# An antibody Fv against an IDEAL domain-containing protein

The starting design is an antibody Fv that sits across helices and strands of an IDEAL domain-containing protein from Domibacillus. The light chain covers the helical part and reaches the strands, while the heavy chain lies mostly on the strands. All structures here are models, and every shift in binding comes from prediction, not experiment.

Target sequence: MIEYKNLSLHLSKDQLKSIVHDLAQQHYLIFWGFDRGTMILNIYHAAANNQFAFVRHRSTMELIYAKIVDDDVLIRLNRTIQFTDQAVQHEKKKTALSKEVRYKELDYYLSELHDYMKQGDMEKIAETKAILASLTTDAS

Starting design: VH: QVQLVQSGAEVKKPGASVKVSCKAFGYISTNTNTHWVRQAPGQGLEWVGWIDFGNGDTKYAQKFQGRVTMTRDTSISTAYMELSRLRSDDTAVYYCARLYFDPSGKPDVVWGQGTMVTVSS VL: DIQMTQSPSSVSASVGDRVTIACRASQDEVVLYNWYQQRPGKAPQLLIYAVDFLASGVPSRFSGSGSGTDFTLTINSLQPEDFATYYCQQSNFDGSTFGGGTKLEIK

Modelled complex:
Amino acid sequence: MIEYKNLSLHLSKDQLKSIVHDLAQQHYLIFWGFDRGTMILNIYHAAANNQFAFVRHRSTMELIYAKIVDDDVLIRLNRTIQFTDQAVQHEKKKTALSKEVRYKELDYYLSELHDYMKQGDMEKIAETKAILASLTTDAS
Amino acid sequence: QVQLVQSGAEVKKPGASVKVSCKAFGYISTNTNTHWVRQAPGQGLEWVGWIDFGNGDTKYAQKFQGRVTMTRDTSISTAYMELSRLRSDDTAVYYCARLYFDPSGKPDVVWGQGTMVTVSS
Amino acid sequence: DIQMTQSPSSVSASVGDRVTIACRASQDEVVLYNWYQQRPGKAPQLLIYAVDFLASGVPSRFSGSGSGTDFTLTINSLQPEDFATYYCQQSNFDGSTFGGGTKLEIK
């Protein structure tokens, strides 16, 4: 089971119709639901439920969440849209932004450390070094 | 084998309310929507609304918005439809229906037997 | 709500004829399109699921097709047991609607 959160993948109506039709031909039980303005497409087979969550725009459906239990669903999704590639690129963008924020914090505290060393403030030097150490620990 | 069994026929006066029940028998492995569909004598099918049997969320046709309430009790596998401020043109057979897997593992729709609701003065 | 326009409202045909029933949706949305058969005095029964998938036990003389807002039910080689009323249905995230029905009478 693979769960994709915080997606922003836009599908045309024709793309989504194609996906739904292909899955229906494989005897998936397909039905709509919703949760507080989010449209849910349920794709059920052999007691397993795959789910896609969408936000409707004027001309597109924005896929914001996917729960995929069946590899067949993932394979068929990728035939119509390059879902795996787009999801990977979306995560790379988010990771790059997170790293950019971390680098800005590193730059700030390095400047602070430089000033504290000129002042000879040993307590602030130790505190700032501890902050820098925590920022350089890679959580990736 | 899945069956939907509905409550019995009702005779109501204009302005009253009616509540129809729909109980599922047999194993339904999915919490699919329960649809309510009505058919006036000699007329076509008219969708009233649906309830998500799992989470209780509802959608109603615009025509019935404000007059219909759908609920369910998962402990007894029963869906309900209540229609208020009845008018004579609400006279119809009311059906419940659910999407399910048939015995051969294919998508199908099971229907209740229908509940006749007659609204007359 | 999406409106479903079904035509014709009735048709009279002979055993062995080919009959085509049409439905048009008022909006081009992502929907599931089904067909139902209803015999007099009975609840409807699913005939076709998702445009063109025949339900279990439905004879191969029935077929569905369509794209966009237009789709059809075709009965090849009409049989006496096909006397019934046929309804199209769409379902989407806002709910569902039925066509007005087509009464098929066998000569």

Numbering runs sequentially along each chain, not by an antibody scheme. Acidic light-chain residues meet target Lys13, Lys17 and Arg56, and the heavy-chain loops rest on a largely nonpolar surface that includes target Leu29, Phe31, Trp32 and Tyr44. Each design is built from and compared with the current lead, initially the starting design.

## The helical face and the neighboring strands

The first design carries light-chain Glu29Gln, at a CDR-L1 glutamate that forms a salt bridge with target Lys13. It is predicted to bind far worse. The variant cannot be placed reliably on the target, but since glutamine keeps the shape and drops the charge, the ion pair probably matters.

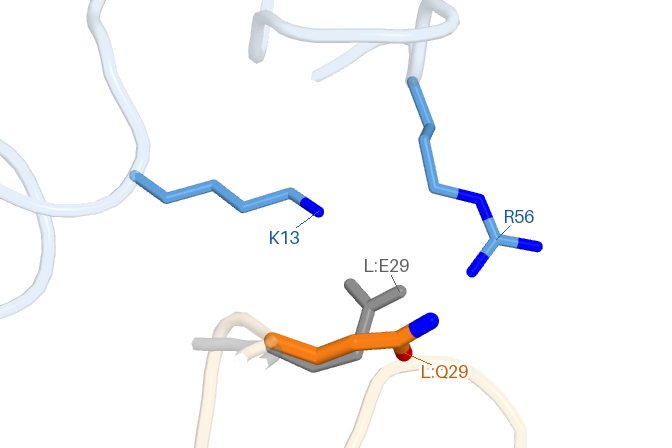
Light-chain Glu29Gln overlaid on the lead's pose, with the old side chain gray, the new one orange, and target Lys13 and Arg56 blue. These views use one predicted model apiece and draw its polar contacts as dashes; the text follows the consensus of the predictions, so the two can differ.

Heavy-chain Thr30Phe changes a CDR-H1 residue that rests against target Tyr44. This is expected to hurt badly. No dependable binding geometry emerges; the site may be fitted to something as compact as threonine.

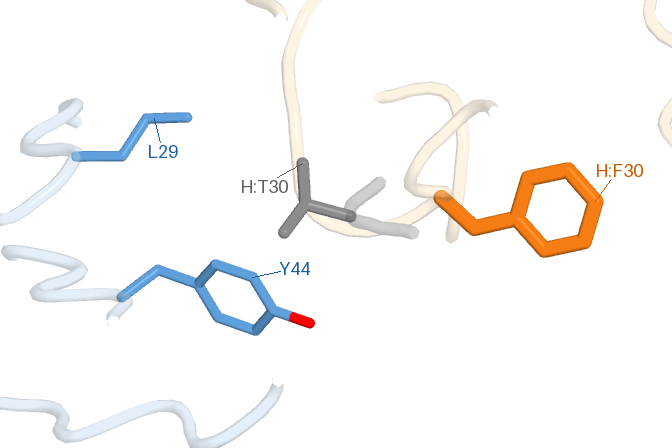
Heavy-chain Thr30Phe superimposed on the lead's pose, beside target Leu29 and Tyr44.

The next design pairs light-chain Asp52Gln with light-chain Asp94Glu. Asp52, in CDR-L2, lies against target His21 and hydrogen bonds to it and to Gln25, while Asp94, in CDR-L3, forms a salt bridge with target Arg56. Predicted binding is much worse, and the new contacts are uncertain. Both side chains grow longer, which could misalign their polar ends, but neither can be blamed individually.

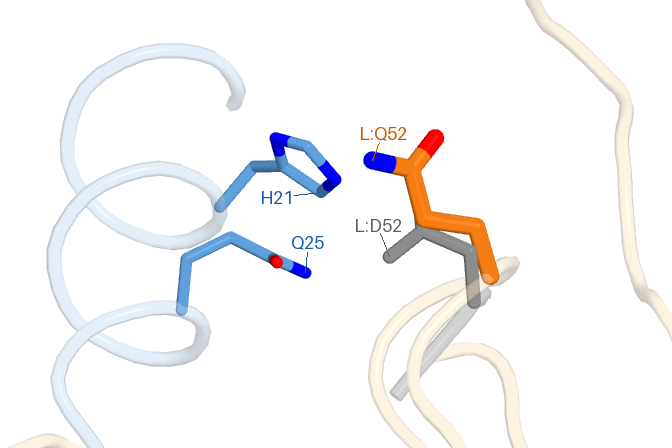
Light-chain Asp52Gln overlaid on the lead's pose, with target His21 and Gln25.

Heavy-chain Thr32Trp puts an indole where a CDR-H1 threonine contacts target Phe31. A large loss of binding is expected. The modelled complex is too uncertain to interpret, though a poor fit against the target ring is a plausible cause.

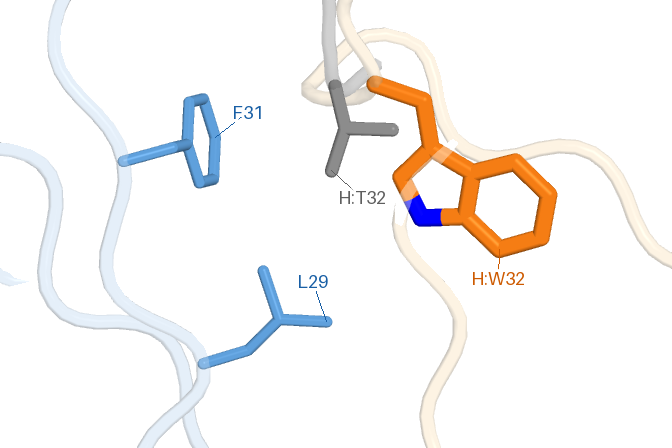
Heavy-chain Thr32Trp placed on the lead's pose, next to target Leu29 and Phe31.

Heavy-chain Thr30Gln, at the contact with target Tyr44, comes together with light-chain Asp28Gln. That CDR-L1 aspartate forms a salt bridge with target Lys17, hydrogen bonds through its backbone to Lys13, and sits near the like charge of Asp14. The pair is expected to hurt greatly, and leaves no trustworthy arrangement to inspect. The missing ion pair, the longer heavy-chain residue or both could be responsible.

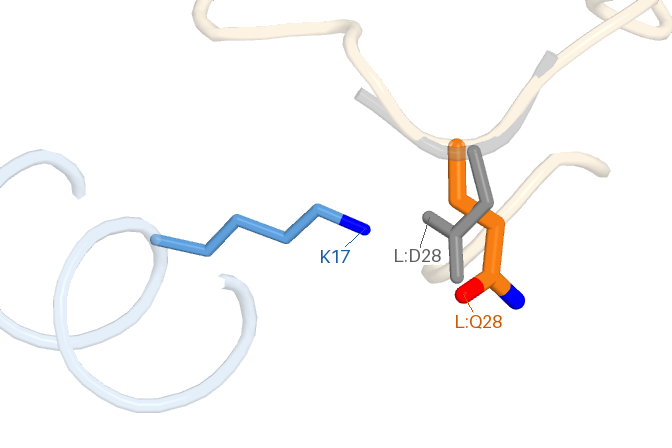
Light-chain Asp28Gln overlaid on the lead's pose, with target Lys17.

Light-chain Asp52Val, on its own, replaces the hydrogen-bonding partner of target His21 and Gln25. The design is predicted to bind much worse, and its position on the target is unresolved. A valine side chain can make neither hydrogen bond, which suggests that this spot needs polarity.

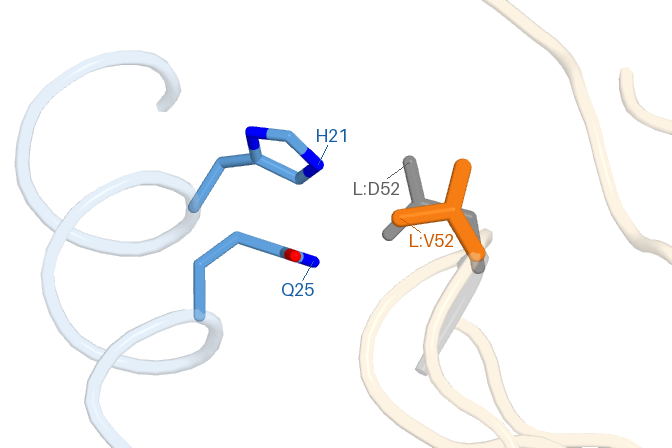
Light-chain Asp52Val superimposed on the lead's pose, with target His21 and Gln25.

Light-chain Tyr49Phe alters a framework residue that touches target Ala24 and hydrogen bonds to the backbone of target Ile30. The mutation is expected to hurt severely. Its contacts cannot be trusted, but only the hydroxyl has been removed, so the bond to the backbone is the likely loss.

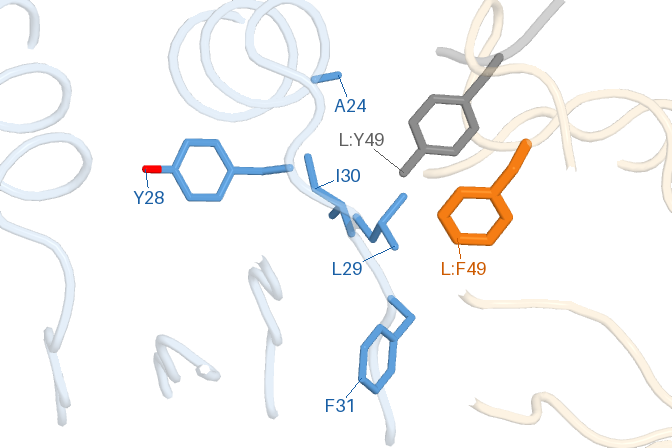
Light-chain Tyr49Phe among target Ala24, Tyr28, Leu29, Ile30 and Phe31.

Light-chain Asp28Arg reverses the charge that lies near both target Asp14 and Lys17. Binding is predicted to be far worse, with no reliable placement of the Fv. Arginine might have paired with Asp14, but giving up the salt bridge to Lys17 seems to matter more.

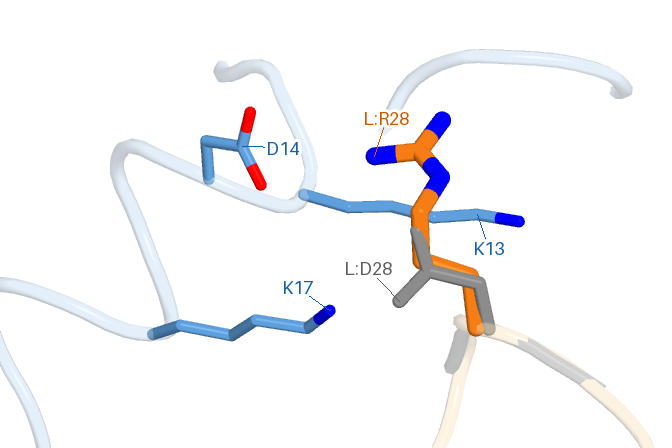
Light-chain Asp28Arg placed on the lead's pose, with target Lys13, Asp14 and Lys17.

Light-chain Asp28Ser puts a small, neutral residue at the same spot beside target Lys13, Asp14 and Lys17. This too is expected to hurt badly, and the geometry is again uncertain. Glutamine, arginine and serine differ widely in size but all lack the carboxylate, which points to the ion pair with Lys17.

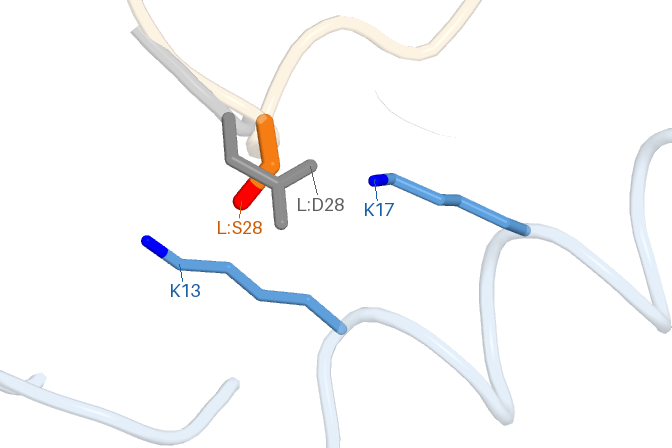
Light-chain Asp28Ser overlaid on the lead's pose, with target Lys13 and Lys17.

## Around target His27, Leu29 and Phe31

Heavy-chain Leu99Ile, at a CDR-H3 leucine lying on target Leu29 and Phe31, is combined with light-chain Tyr49Phe, at the contact with target Ala24 and Ile30. The design is predicted to bind much worse, and its interface is poorly defined. Tyr49Phe alone gives a loss of this kind, so we learn little about the isoleucine.

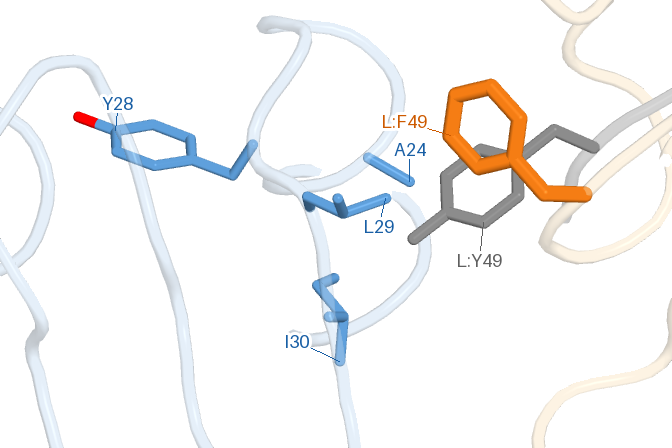
Light-chain Tyr49Phe with target Ala24, Tyr28, Leu29 and Ile30.

Another design joins heavy-chain Thr32Ser and heavy-chain Lys106Arg. The threonine meets target Phe31, and the CDR-H3 lysine leans on target His27. Together the mutations are expected to hurt severely, and no credible complex results. Serine lacks a methyl group that may pack against the ring, and arginine has a broader tip than lysine, but their effects cannot be separated.

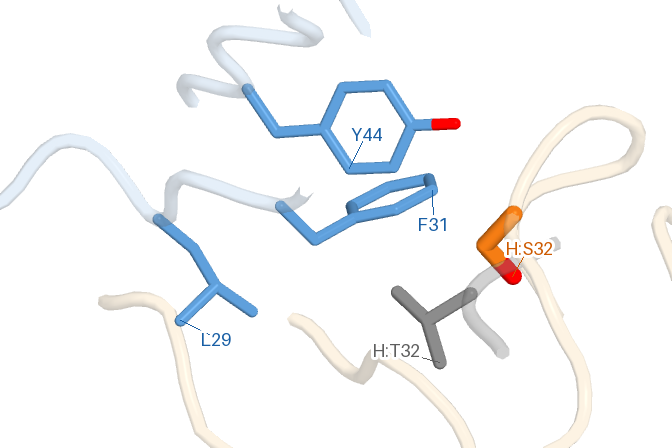
Heavy-chain Thr32Ser with target Leu29, Phe31 and Tyr44.

Light-chain Phe53Val, still on the starting design, changes a CDR-L2 residue whose ring rests on target His27. This design is predicted to bind far better and becomes the current lead. The valine lies against target Gln25 instead, and the smaller side chain may let the loop settle more comfortably against the end of the helix. The exchange of one contact for another does not by itself explain so large a gain.

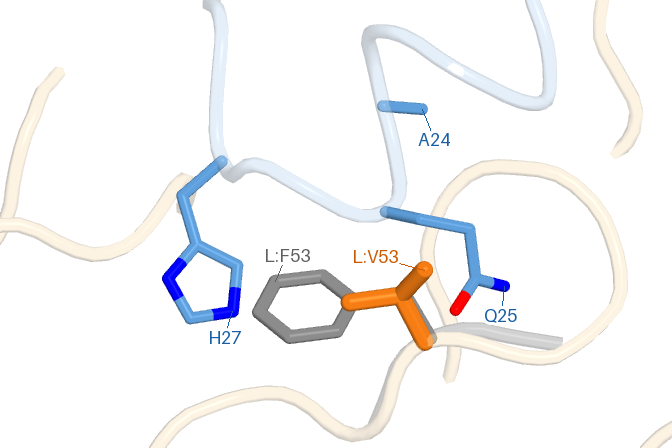
Light-chain Phe53Val with target Ala24, Gln25 and His27.

With light-chain Val53 carried forward, heavy-chain Thr32Leu revisits the threonine next to target Phe31. It is expected to hurt, and the lead stays as it is. Leucine still touches Phe31, so the contacts offer no clear explanation. Taken with the tryptophan and, more tentatively, the serine design, it suggests that threonine's particular size and branching suit the site.

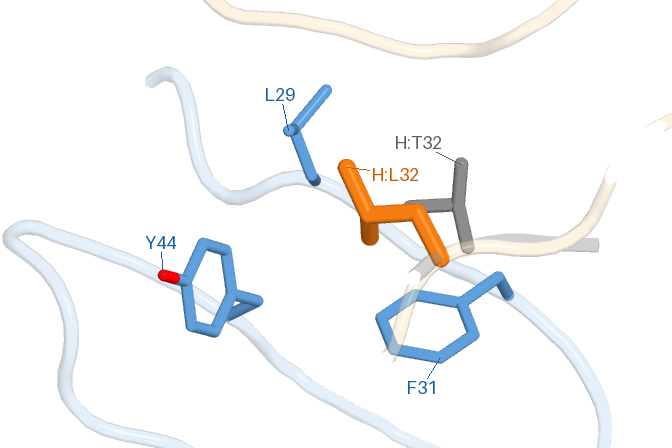
Heavy-chain Thr32Leu beside target Leu29, Phe31 and Tyr44.

## The strands around target Trp32 and Tyr44

Light-chain Phe93Leu and light-chain Asp94Glu change adjacent CDR-L3 residues. In the current lead, the phenylalanine nestles among target Trp32, Met39, Leu41, Phe54 and Met61, and the aspartate pairs with target Arg56. Predicted binding is far worse, so neither mutation is kept. Leucine retains Trp32 and Met39 and touches Arg56, but no longer reaches Leu41, Phe54 or Met61. Glutamate only grazes Met39 and Arg56, without the salt bridge. An underfilled hydrophobic pocket and a lost ion pair are both plausible causes, in unknown proportion.

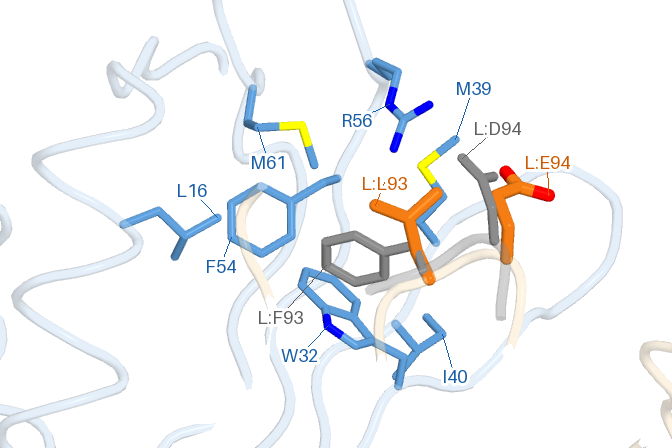
Light-chain Phe93Leu and Asp94Glu with target Leu16, Trp32, Met39, Ile40, Phe54, Arg56 and Met61.

Heavy-chain Asp57Asn is paired with heavy-chain Phe101Leu. The CDR-H2 aspartate just brushes target Phe34 in the current lead, while the CDR-H3 phenylalanine lies against target Leu29, Tyr44 and His45. The combination is expected to help, and it takes over as the lead. Asparagine hydrogen bonds to the backbone of target Phe34, and leucine keeps the partners that the ring had.

Elsewhere, heavy-chain Ser29 gains a hydrogen bond to target Tyr44, heavy-chain Trp50 reaches target Gly33, and light-chain Ser91 hydrogen bonds to target Trp32, while light-chain Asp52 loses its bond to target His21. A neutral amide, able to donate a hydrogen bond, may suit a position that lies near target Asp35 in the starting design, and the leucine may allow closer seating. Neither mutation is tested alone, so the credit belongs to the pair.

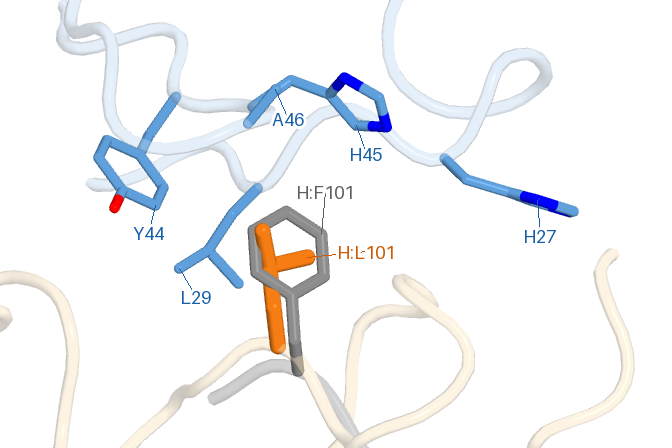
Heavy-chain Phe101Leu with target His27, Leu29, Tyr44, His45 and Ala46.

## The whole interface

The best design of the series carries light-chain Phe53Val with heavy-chain Asp57Asn and Phe101Leu. It is predicted to bind far better than the start, and its interface is modelled with confidence.

Final design: VH: QVQLVQSGAEVKKPGASVKVSCKAFGYISTNTNTHWVRQAPGQGLEWVGWIDFGNGNTKYAQKFQGRVTMTRDTSISTAYMELSRLRSDDTAVYYCARLYLDPSGKPDVVWGQGTMVTVSS VL: DIQMTQSPSSVSASVGDRVTIACRASQDEVVLYNWYQQRPGKAPQLLIYAVDVLASGVPSRFSGSGSGTDFTLTINSLQPEDFATYYCQQSNFDGSTFGGGTKLEIK

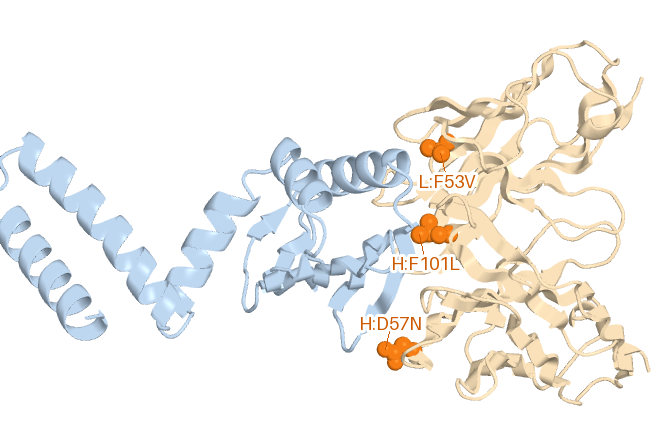
The final complex, with the target pale blue, the Fv pale orange, and the side chains that differ from the start as orange spheres.

On the helical face, the predictions favor acidic residues at light-chain 28 and 29, opposite target Lys17 and Lys13. They also favor aspartate at light-chain 52 and a compact valine at 53, both against target Gln25, and tyrosine at light-chain 49, whose hydroxyl can reach the target backbone.

On the strands, they favor threonines at heavy-chain 30 and 32, against target Tyr44 and Phe31. With evidence only from paired mutations, they support phenylalanine at light-chain 93 in the pocket by target Trp32, aspartate at light-chain 94 for target Arg56, asparagine at heavy-chain 57 by the target Phe34 backbone, and leucine at heavy-chain 101 on target Leu29 and Tyr44.

The predictions argue against neutralizing or reversing the CDR-L1 charges, removing the polar groups at light-chain 49 and 52, and adding bulk at the CDR-H1 threonines. Even conservative substitutions are expected to be costly where they take away a salt bridge or a hydrogen bond to the target backbone.